# Engineering a nanobody against a DUF6303 family protein

The nanobody covers a surface of its target, a DUF6303 family protein, that is built mostly from strands and loops. An acidic strand runs through the site, accompanied by patches of nonpolar side chains.

Target sequence: MTTYRVVLAQGPRGNWRLFVALPGRVADWPTEEFAGTAIPSVSARAAALGRLGYRLAAGAFWGWDEDSDTAGGVILLAGAEVQPA

Starting nanobody: QVKLEESGGGLVQAGGSLRLSCAASERTFSRHSMAWFRQAPGAEREFVAVITRFGFITYYADSVKGRFTISRDNAKVTVYLQMNNLKREDTAVYFCAVRGRVDDDNILSGFGYWGQGTQVTVSS

The two are predicted to dock like this:
């Protein structure tokens, strides 16, 4: 079964976004935004994925990483494997 | 001056392998996503691969998925691209890049620091 990468990323104002990286144009990647600045729960992420037509691959788990900018900002990222629902 | 220095390019037969390296002179770049892009003659620069700070999140262009592996060594502030099963369409100048802005919509944007490039030529 083909799997894809999902990324949950913290935006510059603390807002969270989830997107599924697919072949083709980045602008066409399925994306969901979350209200507020709290880290979306695993169930909220699963619900967002479901609305986009995906689910976590069997045995998949979320792993965390971070990124920085040259102005000193740090953002959090999480990644997982998904498959079409 | 902040510099990114690519190495490891060259001429290789189709089906062969090369390993590219890119060392950054700015130590804080160990905290940033790093990436490889490439540009073939007459084409626009295209994304190849990206890796986040600790390597947990990687993403590859569809054309190289399964053949190329991005990795990094943060102690050396160096990103690598292991290229296997090379094809003629992989012929290009390969650039490493560091993500300097994280206010964008996705992990493929915000790359503001670039090396000079290293030539990879794949012969038949």

Residues are numbered sequentially along each chain, not by an antibody scheme. The binder's loops CDR1, CDR2 and CDR3 all meet the target stretch from D65 to T70. CDR2 also reaches target A21 and L77, and CDR3 reaches target R17 and V26.

Every structure and outcome described here is computed, not measured. Each variant is made from, and compared with, the current lead, meaning the best design so far.

## 1. I57D

The I57D variant's predicted grip on the target is far looser than before. Binder I57, in CDR2, rests against target D65, L77, A78 and G79, whereas the variant cannot be placed reliably. Aspartate probably suffers from bringing a negative charge to a largely nonpolar patch beside another acid.

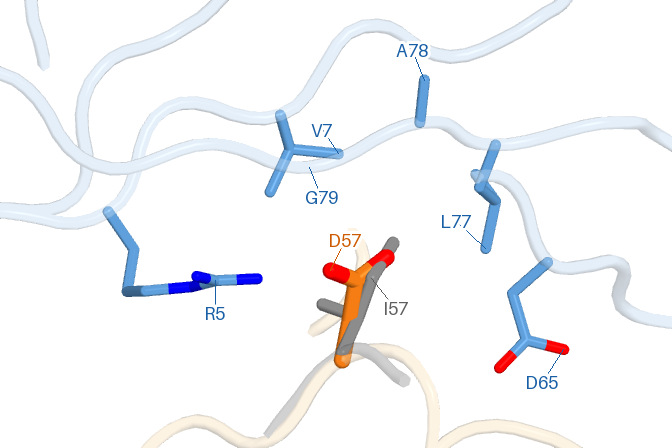
I57D laid onto the earlier pose, with the old side chain gray, the new one orange and target residues, including D65 and L77, blue. Throughout, dashed lines are the polar contacts of just the one model drawn; the description keeps to bonds found in a majority of the models.

## 2. F54R

The change is F54R, and the modelled hold on the target becomes much looser. Binder F54, in CDR2, lies against target D65 and E66, and its backbone hydrogen-bonds to D65. Arginine might seem suited to these acids, yet no dependable binding arrangement emerges. Aromatic packing may matter more here than complementary charge.

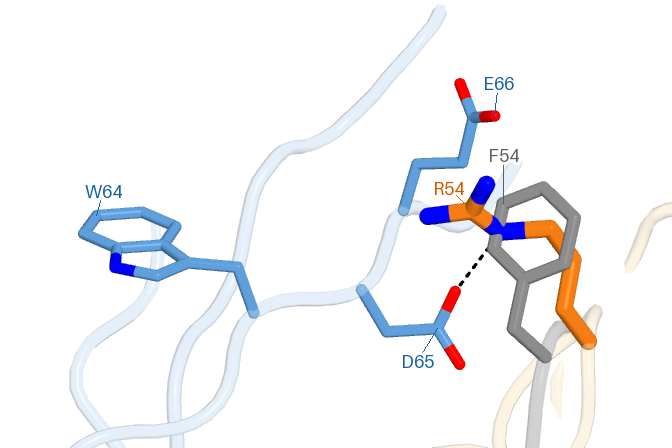
F54R beside target W64, D65 and E66.

## 3. H32L

For this binder, H32L is predicted to hinder binding severely. Binder H32, in CDR1, contacts target S68, D69 and T70 and hydrogen-bonds to the S68 backbone. With leucine, the binder's position becomes uncertain, plausibly because a hydrocarbon side chain cannot supply that bond.

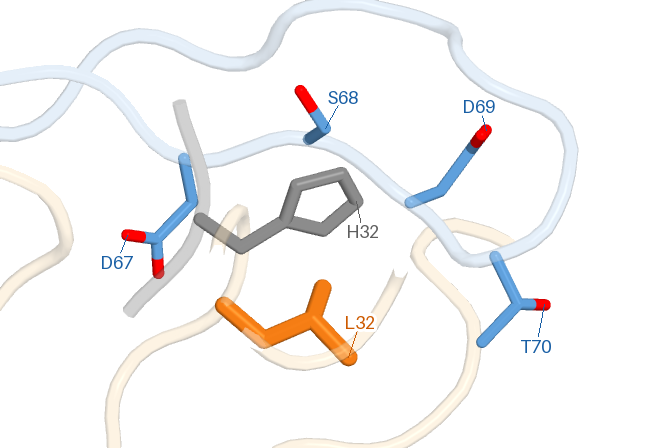
H32L beside target S68, D69 and T70.

## 4. I57F

Introducing I57F greatly decreases the computed affinity. The isoleucine's fit against target D65 and L77 through G79 gives way to a complex too uncertain to interpret. Nonpolar character alone is apparently insufficient, and a flat ring may be the wrong shape.

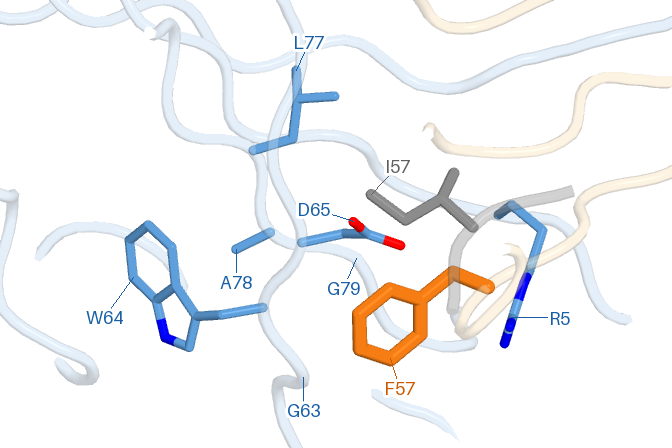
I57F among target D65, L77, A78 and G79.

## 5. F56L

The F56L variant is expected to grip more loosely. Binder F56, in CDR2, touches target F61, G63 and D65. Leucine trades F61 for target W64, keeps the backbone hydrogen bond to D65 and adds one to target R5, while binder I57 loses contact with D65. These exchanges do not clearly explain the decline. The starting design remains the current lead.

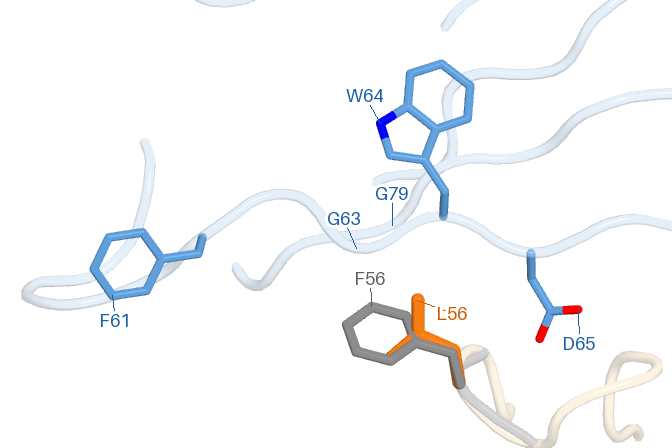
F56L near target F61, G63, W64 and D65.

## 6. G100A

With G100A, the predicted hold on the target is tighter. This CDR3 position makes a backbone-to-backbone hydrogen bond with target T70 both before and after, and binder I107 gains contact with target F19. Alanine is less flexible than glycine and may steady the loop in its bound shape. The variant becomes the current lead.

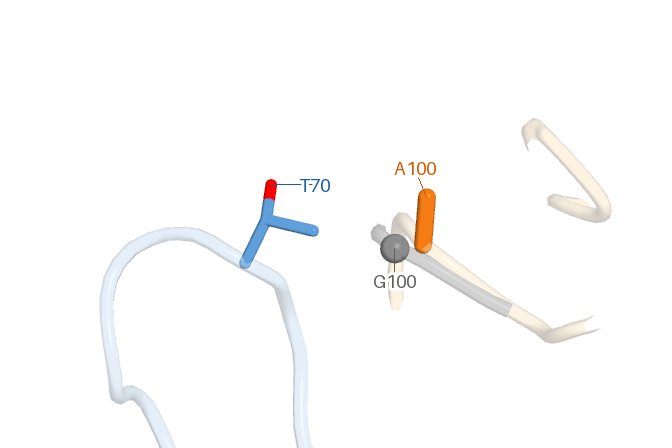
G100A beside target T70.

## 7. T52S

T52S hinders binding in the model. Threonine and serine at this CDR2 position both touch target D65 and hydrogen-bond to it, so the contacts leave the loss unexplained. Threonine's extra methyl group may help orient the hydroxyl, and T52 stays.

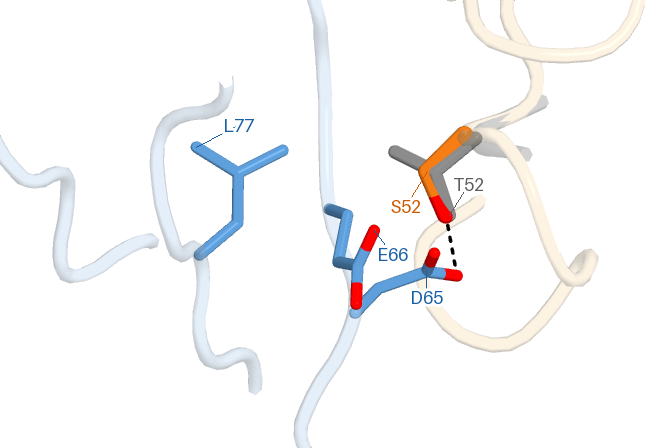
T52S near target D65, E66 and L77.

## 8. D105Y

Introducing D105Y increases the predicted affinity. In the current lead, binder D105 in CDR3 hydrogen-bonds through its backbone to target R17. Tyrosine lies against target A9, G11 and R17 and hydrogen-bonds to both the backbone and side chain of target N15. A broad ring with a polar tip seems well suited to this mixed surface.

Elsewhere, binder I57 exchanges target D65 for V7, while binder Y59 and K65 lose contacts with target R5 and T3, respectively. D105Y is carried forward with G100A.

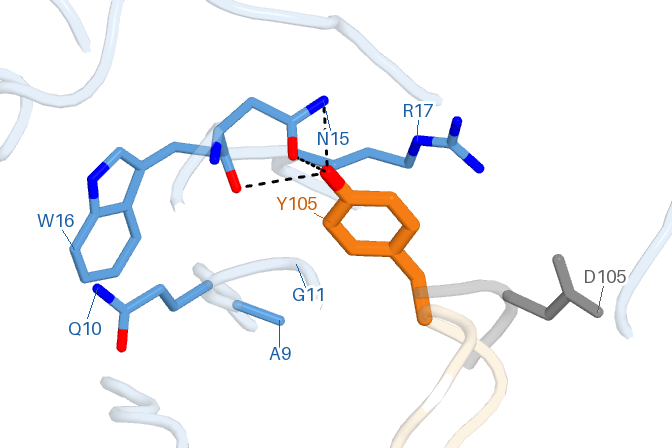
D105Y among target A9, G11, N15 and R17.

## 9. A100L

The A100L variant's computed grip is looser than the current lead's. Alanine's backbone hydrogen bond to target T70 disappears, leucine only grazes target S68 through T70, and binder Y113 also loses T70. The larger side chain probably displaces the loop, so A100 stays.

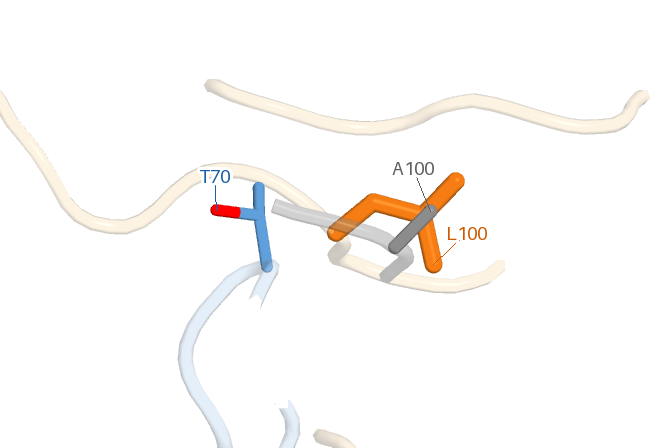
A100L beside target T70.

## 10. Y59T

The mutation is Y59T, and the predicted hold is far looser. Binder Y59, in CDR2, presses against target A21 and W29 and hydrogen-bonds to the backbone of target L22. Threonine merely brushes target R5 and A21, and seems too short to do either job. Binder K65 regains its bond to target T3, but the variant is set aside.

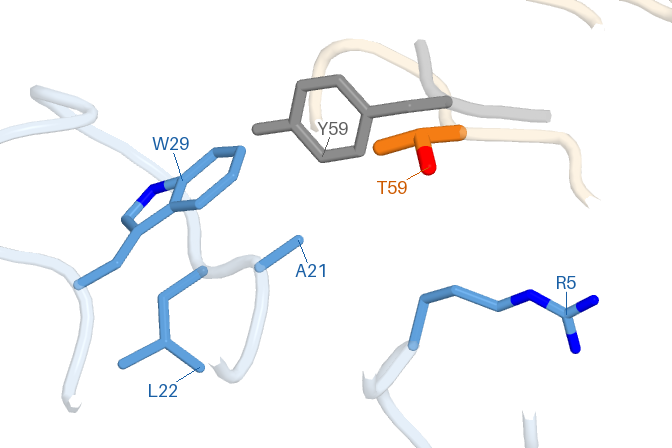
Y59T near target R5, A21, L22 and W29.

## 11. Y105L

For this binder, Y105L is expected to hinder binding. Leucine keeps contact with target R17 and reaches T31, but gives up target A9, G11 and the hydrogen bonds to N15. This suggests that tyrosine offers more than nonpolar bulk, and it is retained.

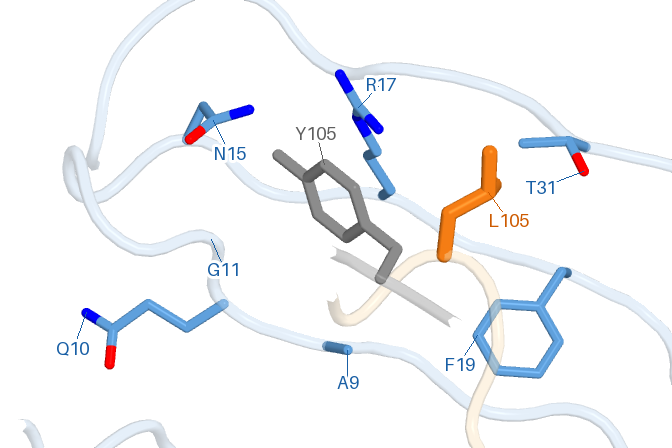
Y105L among target A9, N15, R17 and T31.

## 12. L108W

Introducing L108W sharply decreases the modelled affinity. Binder L108, in CDR3, rests on target V26 in the current lead, whereas tryptophan meets target A21 and W29. Binder I57 loses target V7, and binder Y105 loses its bond to the target N15 backbone. The bulky ring may disturb the wider interface, and L108 stays.

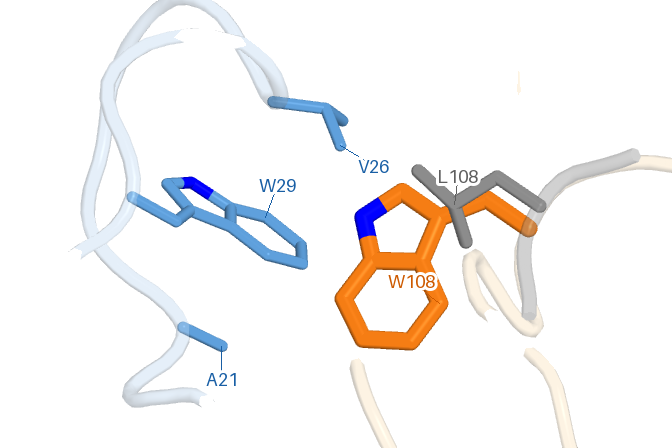
L108W near target A21, V26 and W29.

## 13. F54W

The F54W variant's predicted grip is about as tight as before. Tryptophan preserves the packing and backbone hydrogen bond with target D65 but loses E66, while binder I57 regains D65. Set beside F54R, this suggests that the position prefers an aromatic ring and tolerates a larger one. The current lead keeps F54.

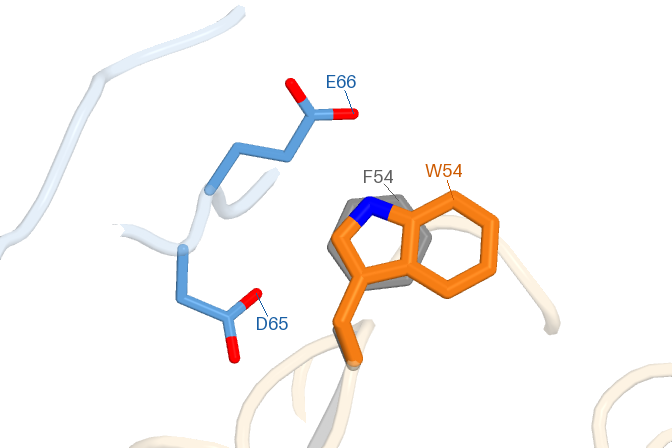
F54W beside target D65 and E66.

## 14. I57W

With I57W, the computed hold on the target loosens. Tryptophan retains target V7 and L77 but loses A78 and G79, although binder T52 gains contact with L77. Isoleucine is kept, having outperformed an acid and both aromatic replacements, probably because its compact, branched shape fits this patch.

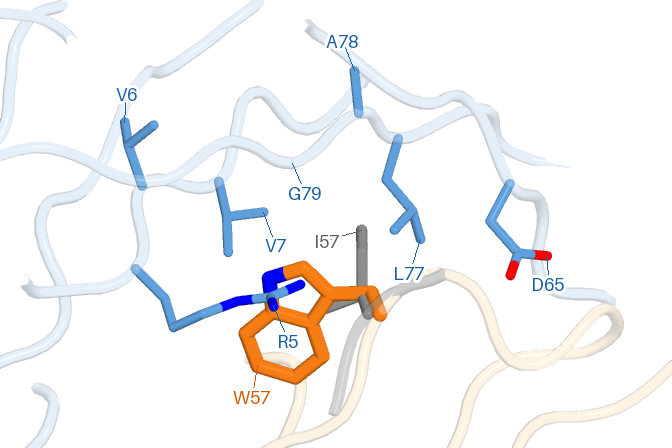
I57W among target V7, L77, A78 and G79.

## 15. A100H

A100H is predicted to hinder binding. Histidine touches target T70 but lacks alanine's backbone hydrogen bond to it. Binder H32 also loses T70, and binder V102 loses target S68. As with leucine, extra bulk appears to unsettle neighbouring contacts, so alanine remains.

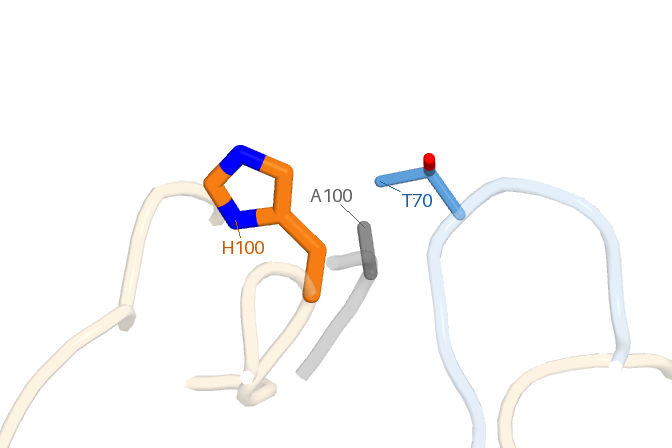
A100H beside target T70.

## 16. R31H

Introducing R31H leaves the expected affinity essentially unchanged. Either residue at this CDR1 position hydrogen-bonds to target S68 through its own backbone, which probably explains why the side chain makes little difference. The mutation is not carried forward.

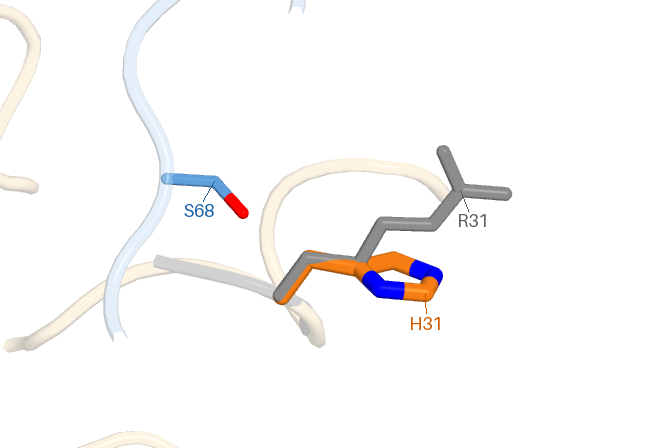
R31H beside target S68.

## 17. F56I

The F56I variant's modelled grip is tighter than before. In the current lead, binder F56 touches target D65 and makes backbone hydrogen bonds to target R5 and D65. Isoleucine keeps these and adds packing against target G63 and W64. F56I joins the current lead.

Leucine makes the same contacts yet fares worse than phenylalanine, so contacts alone cannot explain the gain. Isoleucine's branching next to the backbone may favor an extended conformation, although the two mutations are tested in different backgrounds.

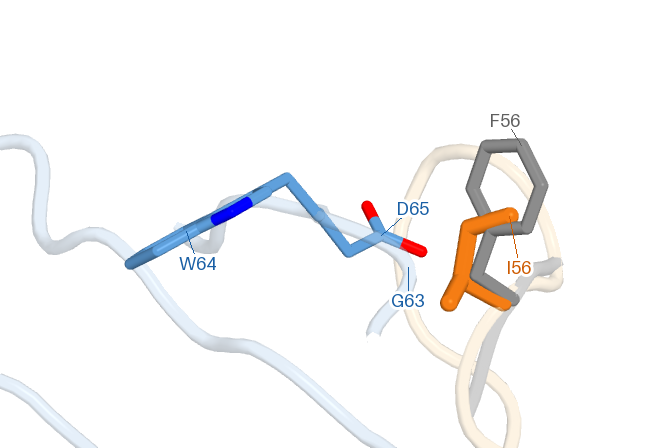
F56I beside target G63, W64 and D65.

## 18. R99Y

The change is R99Y, and the predicted hold becomes much looser. Binder R99, in CDR3, forms a salt bridge with target D67, which tyrosine can touch but cannot match in charge. Binder H32 also loses target D69 and T70, and binder R53 loses its backbone bond to target D65. New contacts, including binder F47 with target W29, apparently fail to compensate. R99 stays.

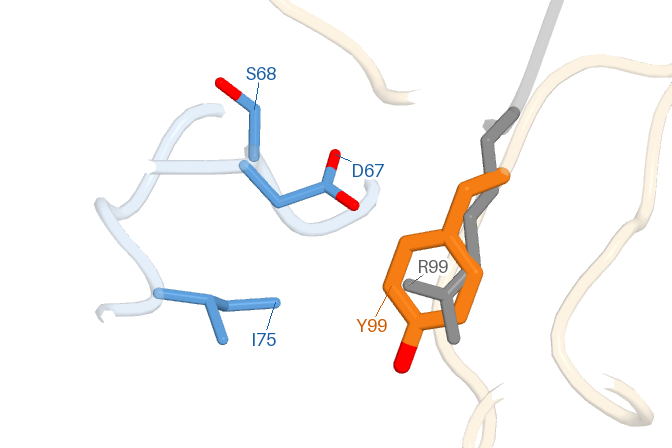
R99Y near target D67, S68 and I75.

## 19. N106M

For this binder, N106M is roughly binding-neutral in the prediction. Binder N106, in CDR3, scarcely reaches target V26, while methionine settles against both V26 and F19. Neighbouring binder Y105 gains target F19 and a backbone bond to R17 but loses Q10 and G11. Gains and losses may cancel, and the current lead is unchanged.

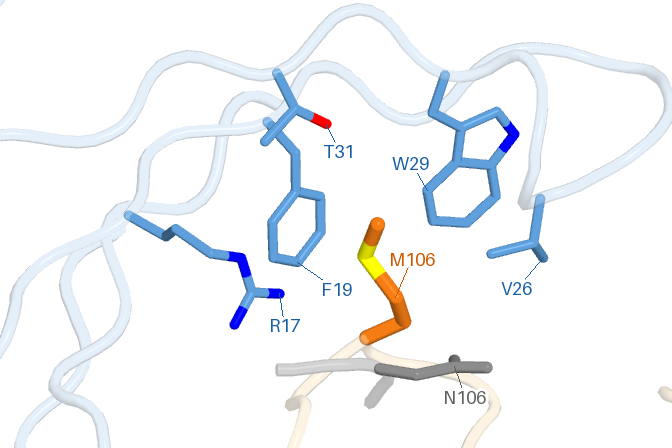
N106M near target R17, F19 and V26.

## The final design

The best design is G100A+D105Y+F56I, which is predicted to bind far better than the starting nanobody.

Final sequence: QVKLEESGGGLVQAGGSLRLSCAASERTFSRHSMAWFRQAPGAEREFVAVITRFGIITYYADSVKGRFTISRDNAKVTVYLQMNNLKREDTAVYFCAVRARVDDYNILSGFGYWGQGTQVTVSS

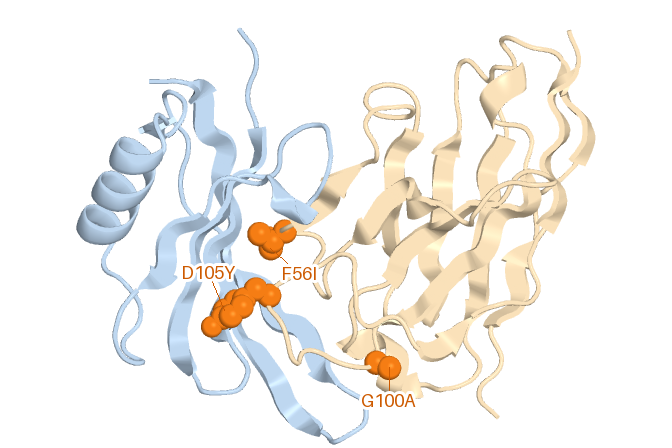
The whole final complex, with the target pale blue, the binder pale orange and side chains that differ from the start as orange spheres.

## What this target wants from a binder

Along the target stretch from D65 to T70, the predictions favor well-placed polar partners. Binder H32, S33 and T52 supply hydrogen bonds, as does the CDR2 backbone, while binder R53 and R99 pair with target E66 and D67. In support, the binder does best with an aromatic ring at 54, isoleucine at 56 and alanine at 100.

Beyond that stretch, the models favor binder I57 against target V7 and L77, Y59 against target A21 and W29, Y105 reaching target N15, and L108 against target V26. Binder positions 31 and 106 each tolerate the one substitution tried.

The predictions argue against aspartate or aromatic rings at binder position 57, arginine at 54, leucine at 56, serine at 52 and added bulk beyond A100 or L108. They also discourage giving up the polar interactions of binder H32, Y59, R99 or Y105.